# Exploring a nanobody interface on a RelE/ParE family toxin

The target was a type II toxin-antitoxin system RelE/ParE family toxin from Collinsella: MTYKLVITREAEREYEQIVAYLAKTLGSRQAASHFISSFAEKIELVRQNPKSYPPSHLPELAAQGYGSMAVMRYVALFKIKDGHVFITHIFHQSQDYARLV

The starting binder was a 125-residue nanobody (VHH): QVQLQESGGGLVQPGGSLRLSCAASGFTFSDYGMSWVRQAPGEGREWVSYISYGGGFTYYADSVKGRFTIARDNVKNTLYLLMDSLKSDDTAVYYCARPREDVVALGRTEGYAVWGQGTQVTVSS

This is the structural model for those sequences.
Amino acid sequence: MTYKLVITREAEREYEQIVAYLAKTLGSRQAASHFISSFAEKIELVRQNPKSYPPSHLPELAAQGYGSMAVMRYVALFKIKDGHVFITHIFHQSQDYARLV
Amino acid sequence: QVQLQESGGGLVQPGGSLRLSCAASGFTFSDYGMSWVRQAPGEGREWVSYISYGGGFTYYADSVKGRFTIARDNVKNTLYLLMDSLKSDDTAVYYCARPREDVVALGRTEGYAVWGQGTQVTVSS
């Protein structure tokens, strides 16, 4: 049985900002398209088997129950609760995102 | 007053196409993600598709993936559902819905605060 997906308003805003950055600021429709398709792929993998995903490599995030999935140079953080995968944040891999949650 | 109004439904043969529209008023449309939800006769509501406030993230129920396309025009405050390859199982009243402000649970019909009145889609041979 696949898990239901929840996206928080914060993660949705971060997703939109990333797509706009790639497509408009960086000027690469190809990079934006790759992000969109890669994100969709990773989400489906997580939904199908969320418990097999390891905790975040960052101890602070793992202690709070975060898993992570990499999409290009970005990291999406998620939690699993009551048959749902909650996408809570999407950060650039260079950010100190353990302090931003 | 916050209002959603669907249109574009009708009678179509299997394999046909329709475009549904949902006119939004009374709120800042571009601040909200939006969903389409449908209800077949004698059945519960079934979530169909979601689009994020800026249009960059879309998500579809497995039953319609590859056949339906959700879109929005934030200048015209209008949500769309482009339906191709229609089947008899797609017969339903189709609603547009705006989520509550906090979270969106994709694949569910809970968590929506504003609903339109619906538009009937009938697919029959």

Residues are numbered sequentially along each chain, without an antibody numbering scheme. All structures and binding outcomes here were predicted by computer, and none was measured in an experiment.

The site combined a strand edge around target Leu5 to Thr8, a helix carrying Arg9, Glu12, Arg13, Tyr15 and Glu16, and another helical stretch carrying Phe39, Glu44 and Arg47. The nanobody's CDR2 loop lay mainly against the helices, CDR3 ran along the strand, and CDR1 reached target Arg9. Each step made one or more substitutions in the parent sequence, meaning the best design up to that point.

## 1. V103E

Summary for V103E: a predicted improvement. In CDR3, Val103 had rested against target Thr8, whereas the glutamate found no steady partner. Elsewhere, binder Lys65 formed a salt bridge with target Glu44 while nearing the like-charged Arg47, and binder Val104 settled against target Arg9. CDR3 lost its hydrogen bonds to the target's Leu5 and Ile7 backbone and to His84. These mixed changes did not clearly explain the gain, but V103E was carried forward.

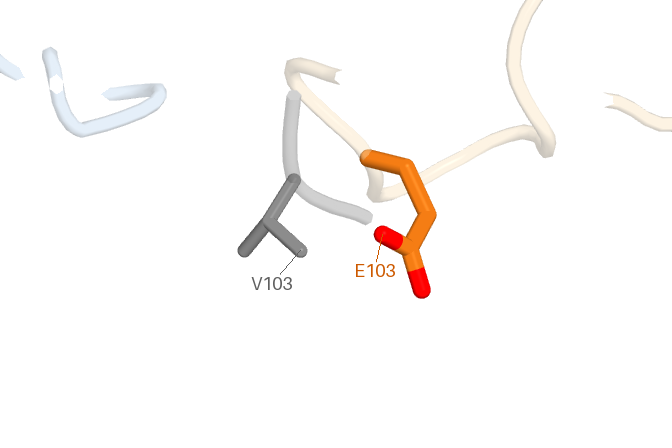
V103E, with the old binder laid onto the new pose, the old side chain gray and the new one orange; target residues, blue in these close-ups, are too distant to appear here. Dashes in these pictures mark polar contacts in a single prediction; the text follows the consensus of the predictions, so the two can differ.

## 2. S52T/V104F/L106G

In the prediction, S52T/V104F/L106G appeared to compromise binding severely. Thr52 in CDR2 kept the serine's contacts with target Glu12 and Glu16. In CDR3, Phe104 left target Arg9 for Val6, Thr8 and Phe86, while Gly106 gave up the leucine's packing against target Leu5. The binder shifted, and its Tyr59 lost a hydrogen bond to target Glu44. The CDR3 changes looked the likelier cause, though neither was tested alone.

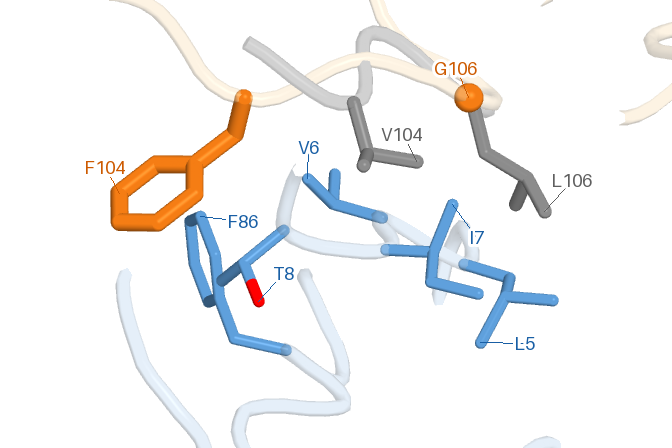
V104F and L106G near target Leu5 to Thr8 and Phe86, with the old binder laid onto the new pose.

## 3. S52G/F57N/Y59F

With S52G/F57N/Y59F, the modelled complex seemed far more loosely bound. In the parent's CDR2, Ser52 had hydrogen-bonded to target Glu16, Phe57 had nestled against target Ile7, Tyr15 and Phe39, and Tyr59 had hydrogen-bonded to target Glu44 and Arg47. The variant could not be placed reliably, so its contacts were unknown. Removing the hydroxyls and a hydrophobic ring together plausibly cost too much.

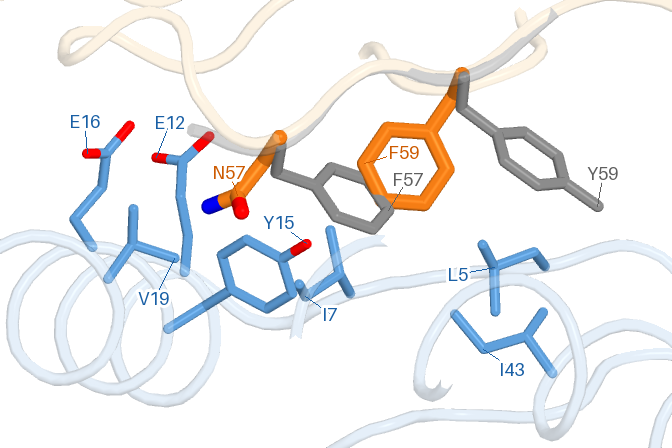
Y59F and F57N laid onto the parent's pose, near target Leu5, Ile7, Tyr15 and Ile43.

## 4. F57L

F57L in the binder was expected to lower affinity for the target sharply. Leucine still touched target Tyr15 and Phe39 but no longer reached Ile7. CDR3 regained the hydrogen bonds lost in step 1, without rescuing the design. Hydrophobicity alone seemed insufficient at position 57: a broad, flat ring probably filled this patch better than a smaller, branched side chain.

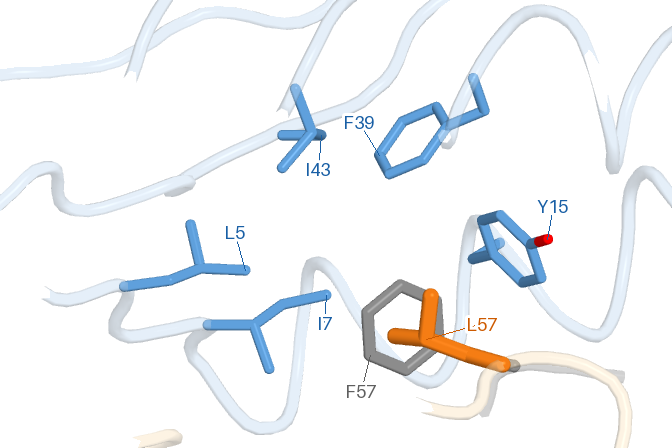
F57L among target Leu5, Ile7, Tyr15, Phe39 and Ile43.

## 5. V104G

In the V104G variant, predicted recognition of the target was much poorer than in the parent sequence. Valine had leaned on target Arg9, while glycine only grazed Ile7 and Thr8. New contacts elsewhere, including binder Tyr32 against target Arg9, did not compensate. Glycine both removes packing surface and frees the backbone, so it may have made CDR3 harder to hold in place.

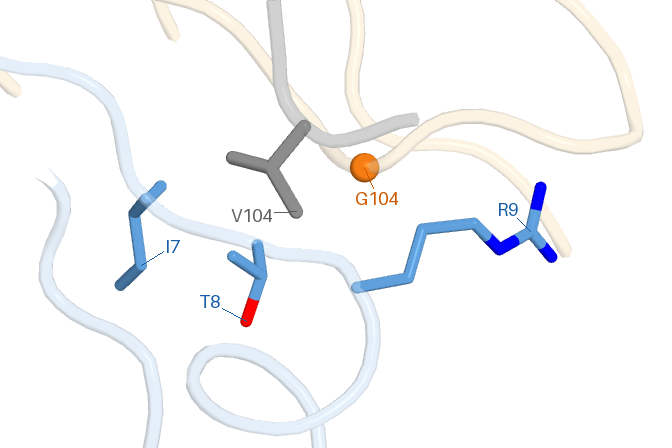
V104G beside target Ile7, Thr8 and Arg9, with the old binder laid onto the new pose.

## 6. G55A/G56N/F57I

With G55A/G56N/F57I in place, binding was expected to decrease steeply relative to the parent sequence. In CDR2, Ala55 lost the glycine's backbone hydrogen bond to target Glu16. Asn56 kept its backbone bonds, added a side-chain bond to Glu16, and packed as far out as target Val19 and Ile36. Ile57 held target Ile7 and Tyr15 but lost Phe39. Given step 4, the missing ring was a reasonable suspect, although the effects could not be separated.

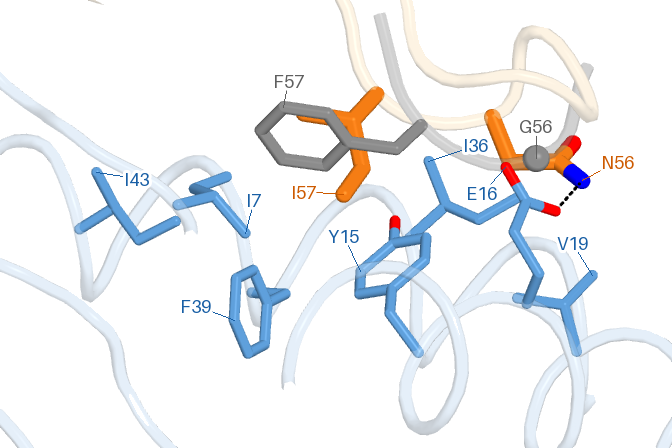
G56N and F57I near target Ile7, Tyr15, Glu16, Val19, Ile36 and Phe39.

## 7. G55N/G56I/L106T

Summary for G55N/G56I/L106T: a large predicted setback. The CDR2 glycines had offered backbone hydrogen bonds to target Glu16. Now the pose moved, with Asn55 only brushing target Glu12 and the Ile56 backbone bonding to Glu12 instead. Binder Tyr50 and Ser52 lost their hydrogen bonds to these glutamates, and Thr106 lost the leucine's hold on target Leu5. Bulkier residues may have distorted the CDR2 turn.

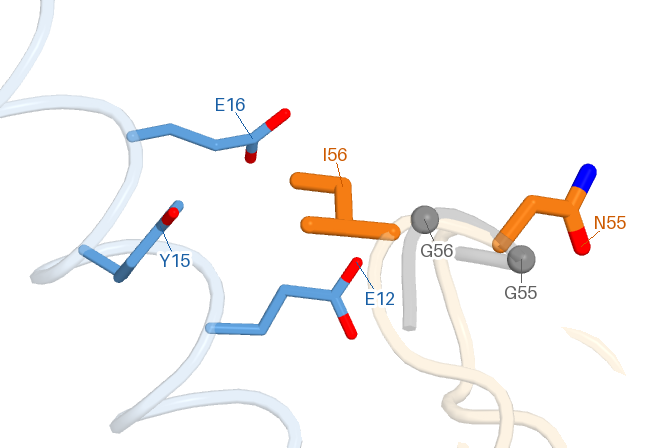
G56I and G55N near target Glu12, Tyr15 and Glu16, with the old binder laid onto the new pose.

## 8. G54K/G56R/V104D

As computed, G54K/G56R/V104D appeared to compromise binding badly. Binder Gly54 and Gly56 had bonded to target Glu16 through their backbones, and Val104 had touched target Arg9. On paper, each new charge complemented its neighbour on the target, yet no dependable pose emerged. Opposite charges were apparently no substitute for fit.

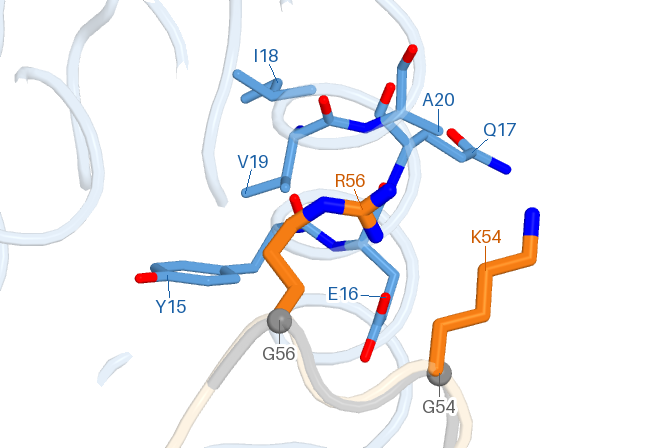
G56R and G54K laid onto the parent's pose, beside target Tyr15 through Ala20.

## 9. G54E/G56Q/Y59V

With G54E/G56Q/Y59V, the predicted complex seemed much more loosely bound. Binder Glu54 and Gln56 preserved the glycines' backbone bonds and added packing against target Glu16. Val59, however, scarcely reached target Leu5 and lost the tyrosine's hydrogen bonds to Glu44 and Arg47. Either that loss or repulsion between binder Glu54 and target Glu16 could have outweighed the contacts that CDR3 gained.

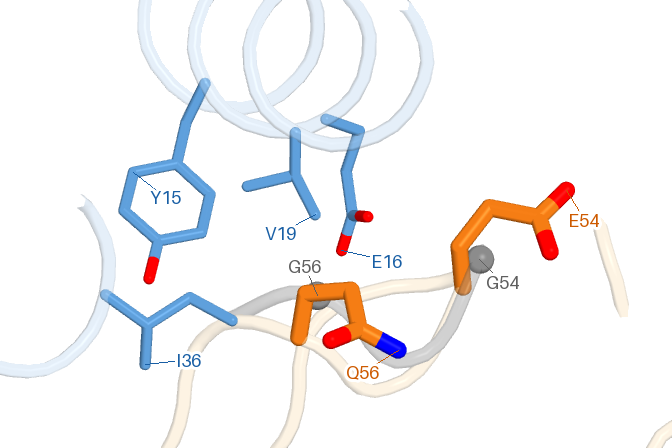
G56Q and G54E near target Tyr15, Glu16, Val19 and Ile36.

## 10. Y50F

Y50F in the binder was expected to lower affinity for the target. This CDR2 tyrosine had packed against target Glu12 and hydrogen-bonded to it, whereas phenylalanine hardly met it. Glu12 picked up backbone bonds from binder Gly33 and Tyr53 instead. Since only a hydroxyl had been removed, the result suggested that this donor was worth keeping beside the carboxylate.

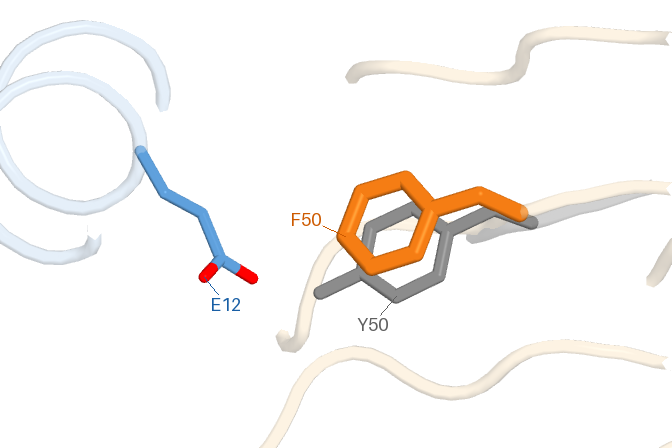
Y50F beside target Glu12.

## 11. V104D

In the V104D variant, modelled recognition was far poorer than in the parent sequence. This isolated one substitution from step 8, and again the binder could not be placed with confidence. Although valine had sat against target Arg9, an acid did not suit the position. Together with V104G, this pointed to a need for nonpolar bulk, or perhaps for valine's preference for an extended backbone.

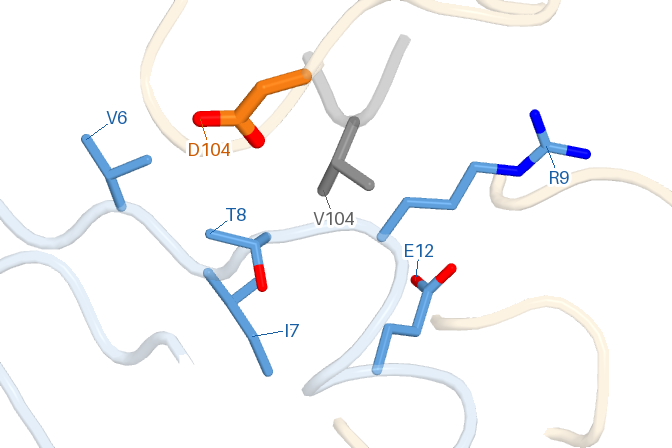
V104D laid onto the parent's pose, near target Val6 to Arg9 and Glu12.

## 12. Y53L/F57Y/V104Y

Once Y53L/F57Y/V104Y was introduced, binding was expected to fall far below that of the parent sequence. In CDR2, Tyr53 had covered target Glu12, Arg13 and Glu16. The variant removed that ring, added a hydroxyl where Phe57 had met the target's hydrophobic patch, and enlarged position 104 near target Arg9. With no trustworthy pose, contacts could not show which change mattered.

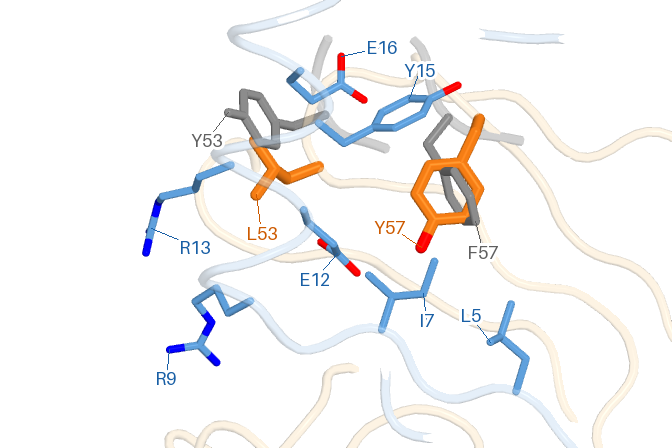
F57Y and Y53L with target Ile7, Arg9, Glu12, Arg13, Tyr15 and Glu16.

## 13. Y53A/G54R/V104L

Summary for Y53A/G54R/V104L: a major setback in predicted binding. Alanine removed the Tyr53 ring from the target helix, arginine replaced a glycine that had bonded to target Glu16, and leucine lengthened the side chain beside target Arg9. The binder's placement was again uncertain, and any of these changes could have contributed.

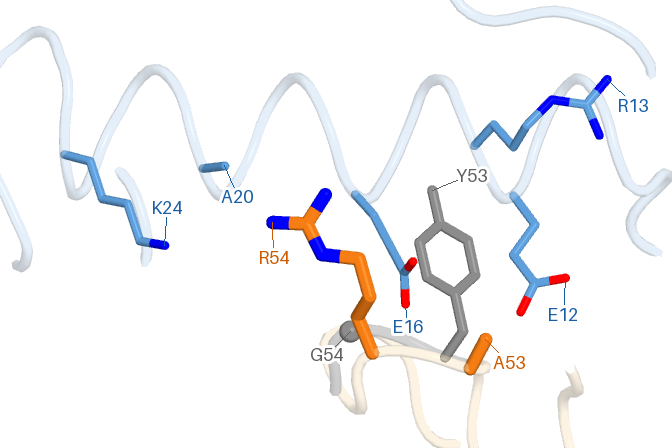
Y53A and G54R with target Glu12, Arg13, Glu16, Ala20 and Lys24.

## 14. G56S/E101R/R108Q

In the prediction, G56S/E101R/R108Q appeared to boost binding. Binder Gly56 had offered only backbone bonds to target Tyr15 and Glu16. Serine kept the one to Glu16, added a side-chain hydrogen bond to it, and packed against Tyr15, Glu16 and Val19. In CDR3, Gln108 rested on target Lys4, where arginine had lacked a steady partner, while Arg101 brought a like charge close to target Arg9, which the glutamate had only skimmed.

Binder Asp102 also gained a backbone bond with target Arg9, and binder Tyr53 and Tyr59 reached target Arg9 and Ile43 respectively, although the binder's Lys65 salt bridge disappeared. A small donor beside target Glu16 was an appealing explanation, but no substitution was isolated. All three were carried forward with V103E as the new parent sequence.

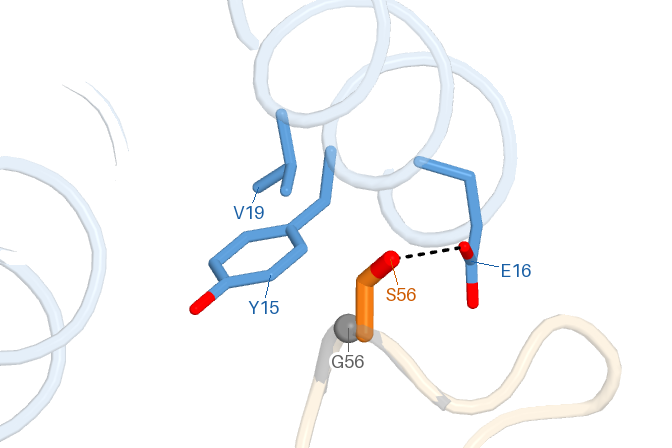
G56S beside target Tyr15, Glu16 and Val19.

## 15. F57S

With F57S, the computed complex seemed far more loosely bound. The parent's phenylalanine had contacted target Ile7, Tyr15, Phe39 and Ile43, and serine retained only Tyr15. Nearby, binder Tyr59 lost its hydrogen bond to target Glu44. A small polar side chain probably left the hydrophobic patch unfilled, reinforcing the lesson of F57L.

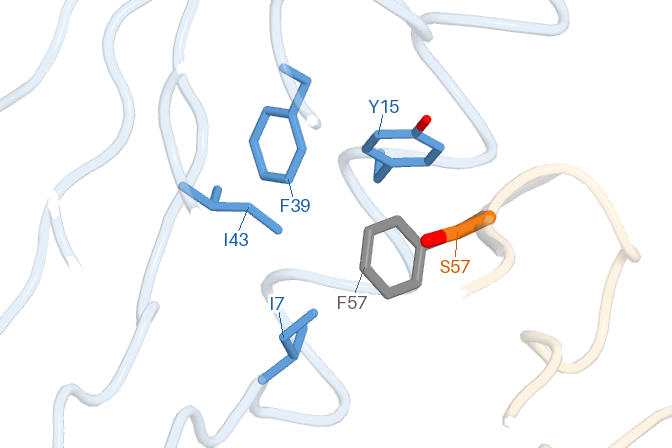
F57S among target Ile7, Tyr15, Phe39 and Ile43.

## 16. G54A

G54A in the binder was expected to reduce affinity for the target. Alanine packed against target Glu16 but lacked the backbone hydrogen bond that glycine had made to it. In this sequence, even a methyl group may have nudged the CDR2 turn away from its best geometry.

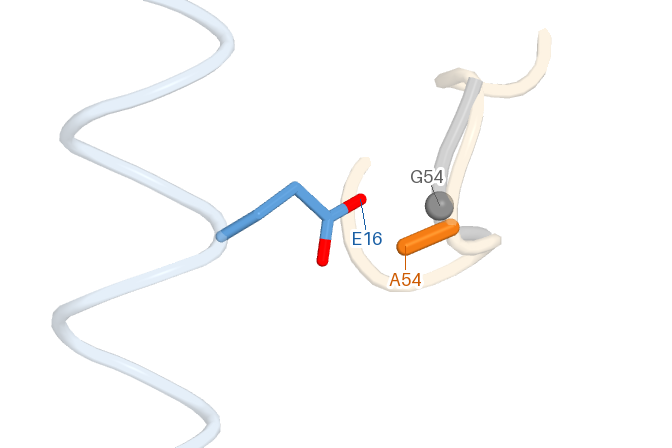
G54A beside target Glu16.

## 17. Y53I

In the Y53I variant, predicted recognition was much poorer than in the parent sequence. Tyrosine had spread across target Arg9, Glu12, Arg13 and Glu16, while isoleucine packed only against Arg13. Neither its backbone bond to Glu12 nor a new salt bridge from binder Asp102 to target Arg9 made up the difference. The ring likely served to cover the carbon-rich stems of these charged side chains.

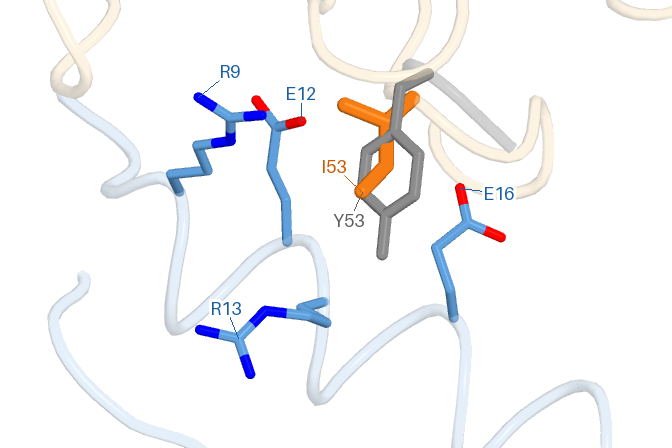
Y53I near target Arg9, Glu12, Arg13 and Glu16.

## 18. D31S/G54A/R101G

With D31S/G54A/R101G in place, binding was expected to stay about level with the parent sequence. Ser31 in CDR1 lost the aspartate's backbone bond to target Arg9, and Gly101 removed the positive charge beside that same arginine. This time Ala54 kept its backbone bond to target Glu16. That retained bond, or relief of the repulsion, might explain the contrast with G54A alone. The parent sequence stayed unchanged.

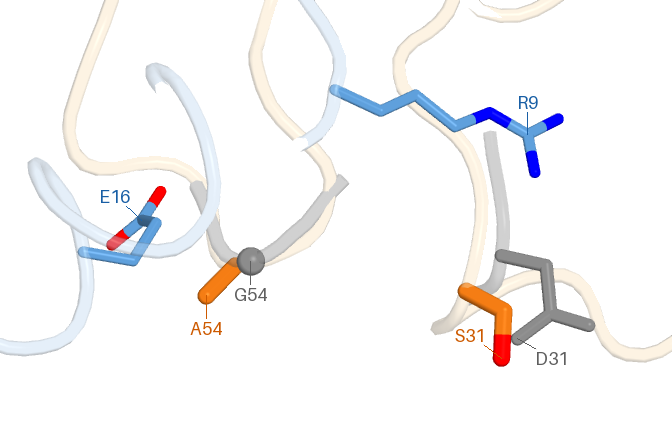
G54A and D31S with target Arg9 and Glu16.

## 19. A105T

Summary for A105T: a roughly neutral change in predicted binding. In CDR3, alanine had made only glancing contact with target Leu5 and Val6. Threonine packed against target Lys4 and Val6, but binder Asp102 lost its backbone bond to target Arg9. The gain and loss may have cancelled, and the substitution was not kept.

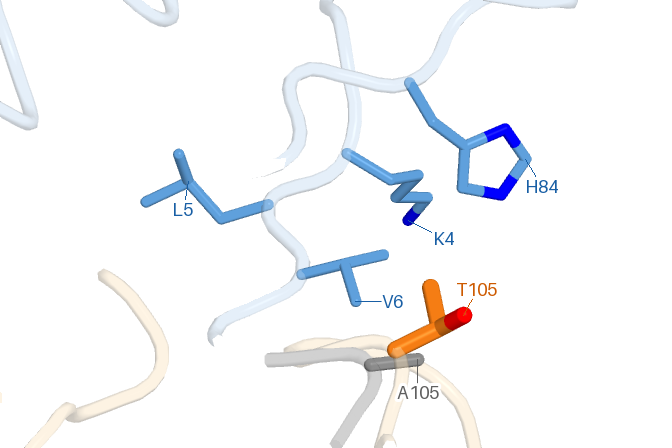
A105T near target Lys4, Leu5, Val6 and His84.

## What this target wants from a binder

The best design came from step 14 and carried G56S/E101R/V103E/R108Q: QVQLQESGGGLVQPGGSLRLSCAASGFTFSDYGMSWVRQAPGEGREWVSYISYGGSFTYYADSVKGRFTIARDNVKNTLYLLMDSLKSDDTAVYYCARPRRDEVALGQTEGYAVWGQGTQVTVSS

It was predicted to bind far better than the starting nanobody, with a confidently modelled interface. In that model, binder Glu103 lay against target Val6, Thr8 and Phe86, and the CDR3 backbone bonds lost in step 1 were present again.

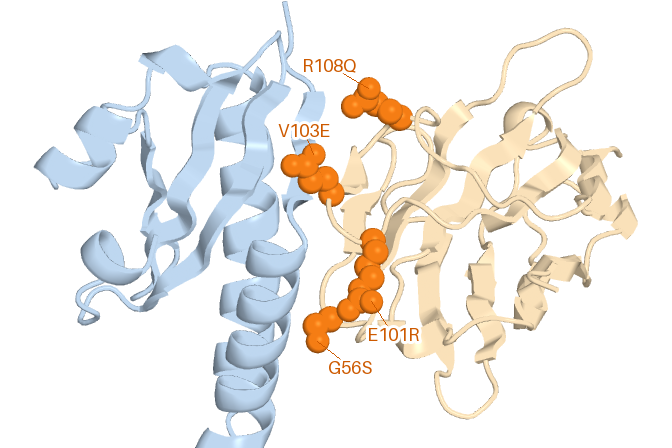
The whole final complex, with the target pale blue, the binder pale orange and the side chains that differ from the start as orange spheres.

The predictions favored aromatic side chains at the heart of CDR2: Phe57 on the target's Ile7, Tyr15, Phe39 and Ile43 patch, and Tyr53 across the helix from Arg9 to Glu16. Every single replacement tried at either position was very costly, even the hydrophobic ones. Binder Tyr59, bonded to target Glu44, also looked worth keeping, though it was only changed in combinations.

Around target Glu12 and Glu16, the predictions favored hydrogen-bond donors: the binder's Tyr50 hydroxyl, Ser52, and a compact Gly54, Gly55, Ser56 turn. Residues larger than alanine or serine in that turn appeared only in much poorer designs, always alongside other substitutions.

Along the target strand, the favored CDR3 paired backbone to backbone and kept Val104 and Leu106, with the clearest evidence for the valine, where glycine and aspartate each did serious harm. Binder positions 31, 101 and 105 seemed more forgiving. Overall, the predictions argued against trading away the aromatic rings, crowding the turn, or adding a charge simply because its opposite lay nearby.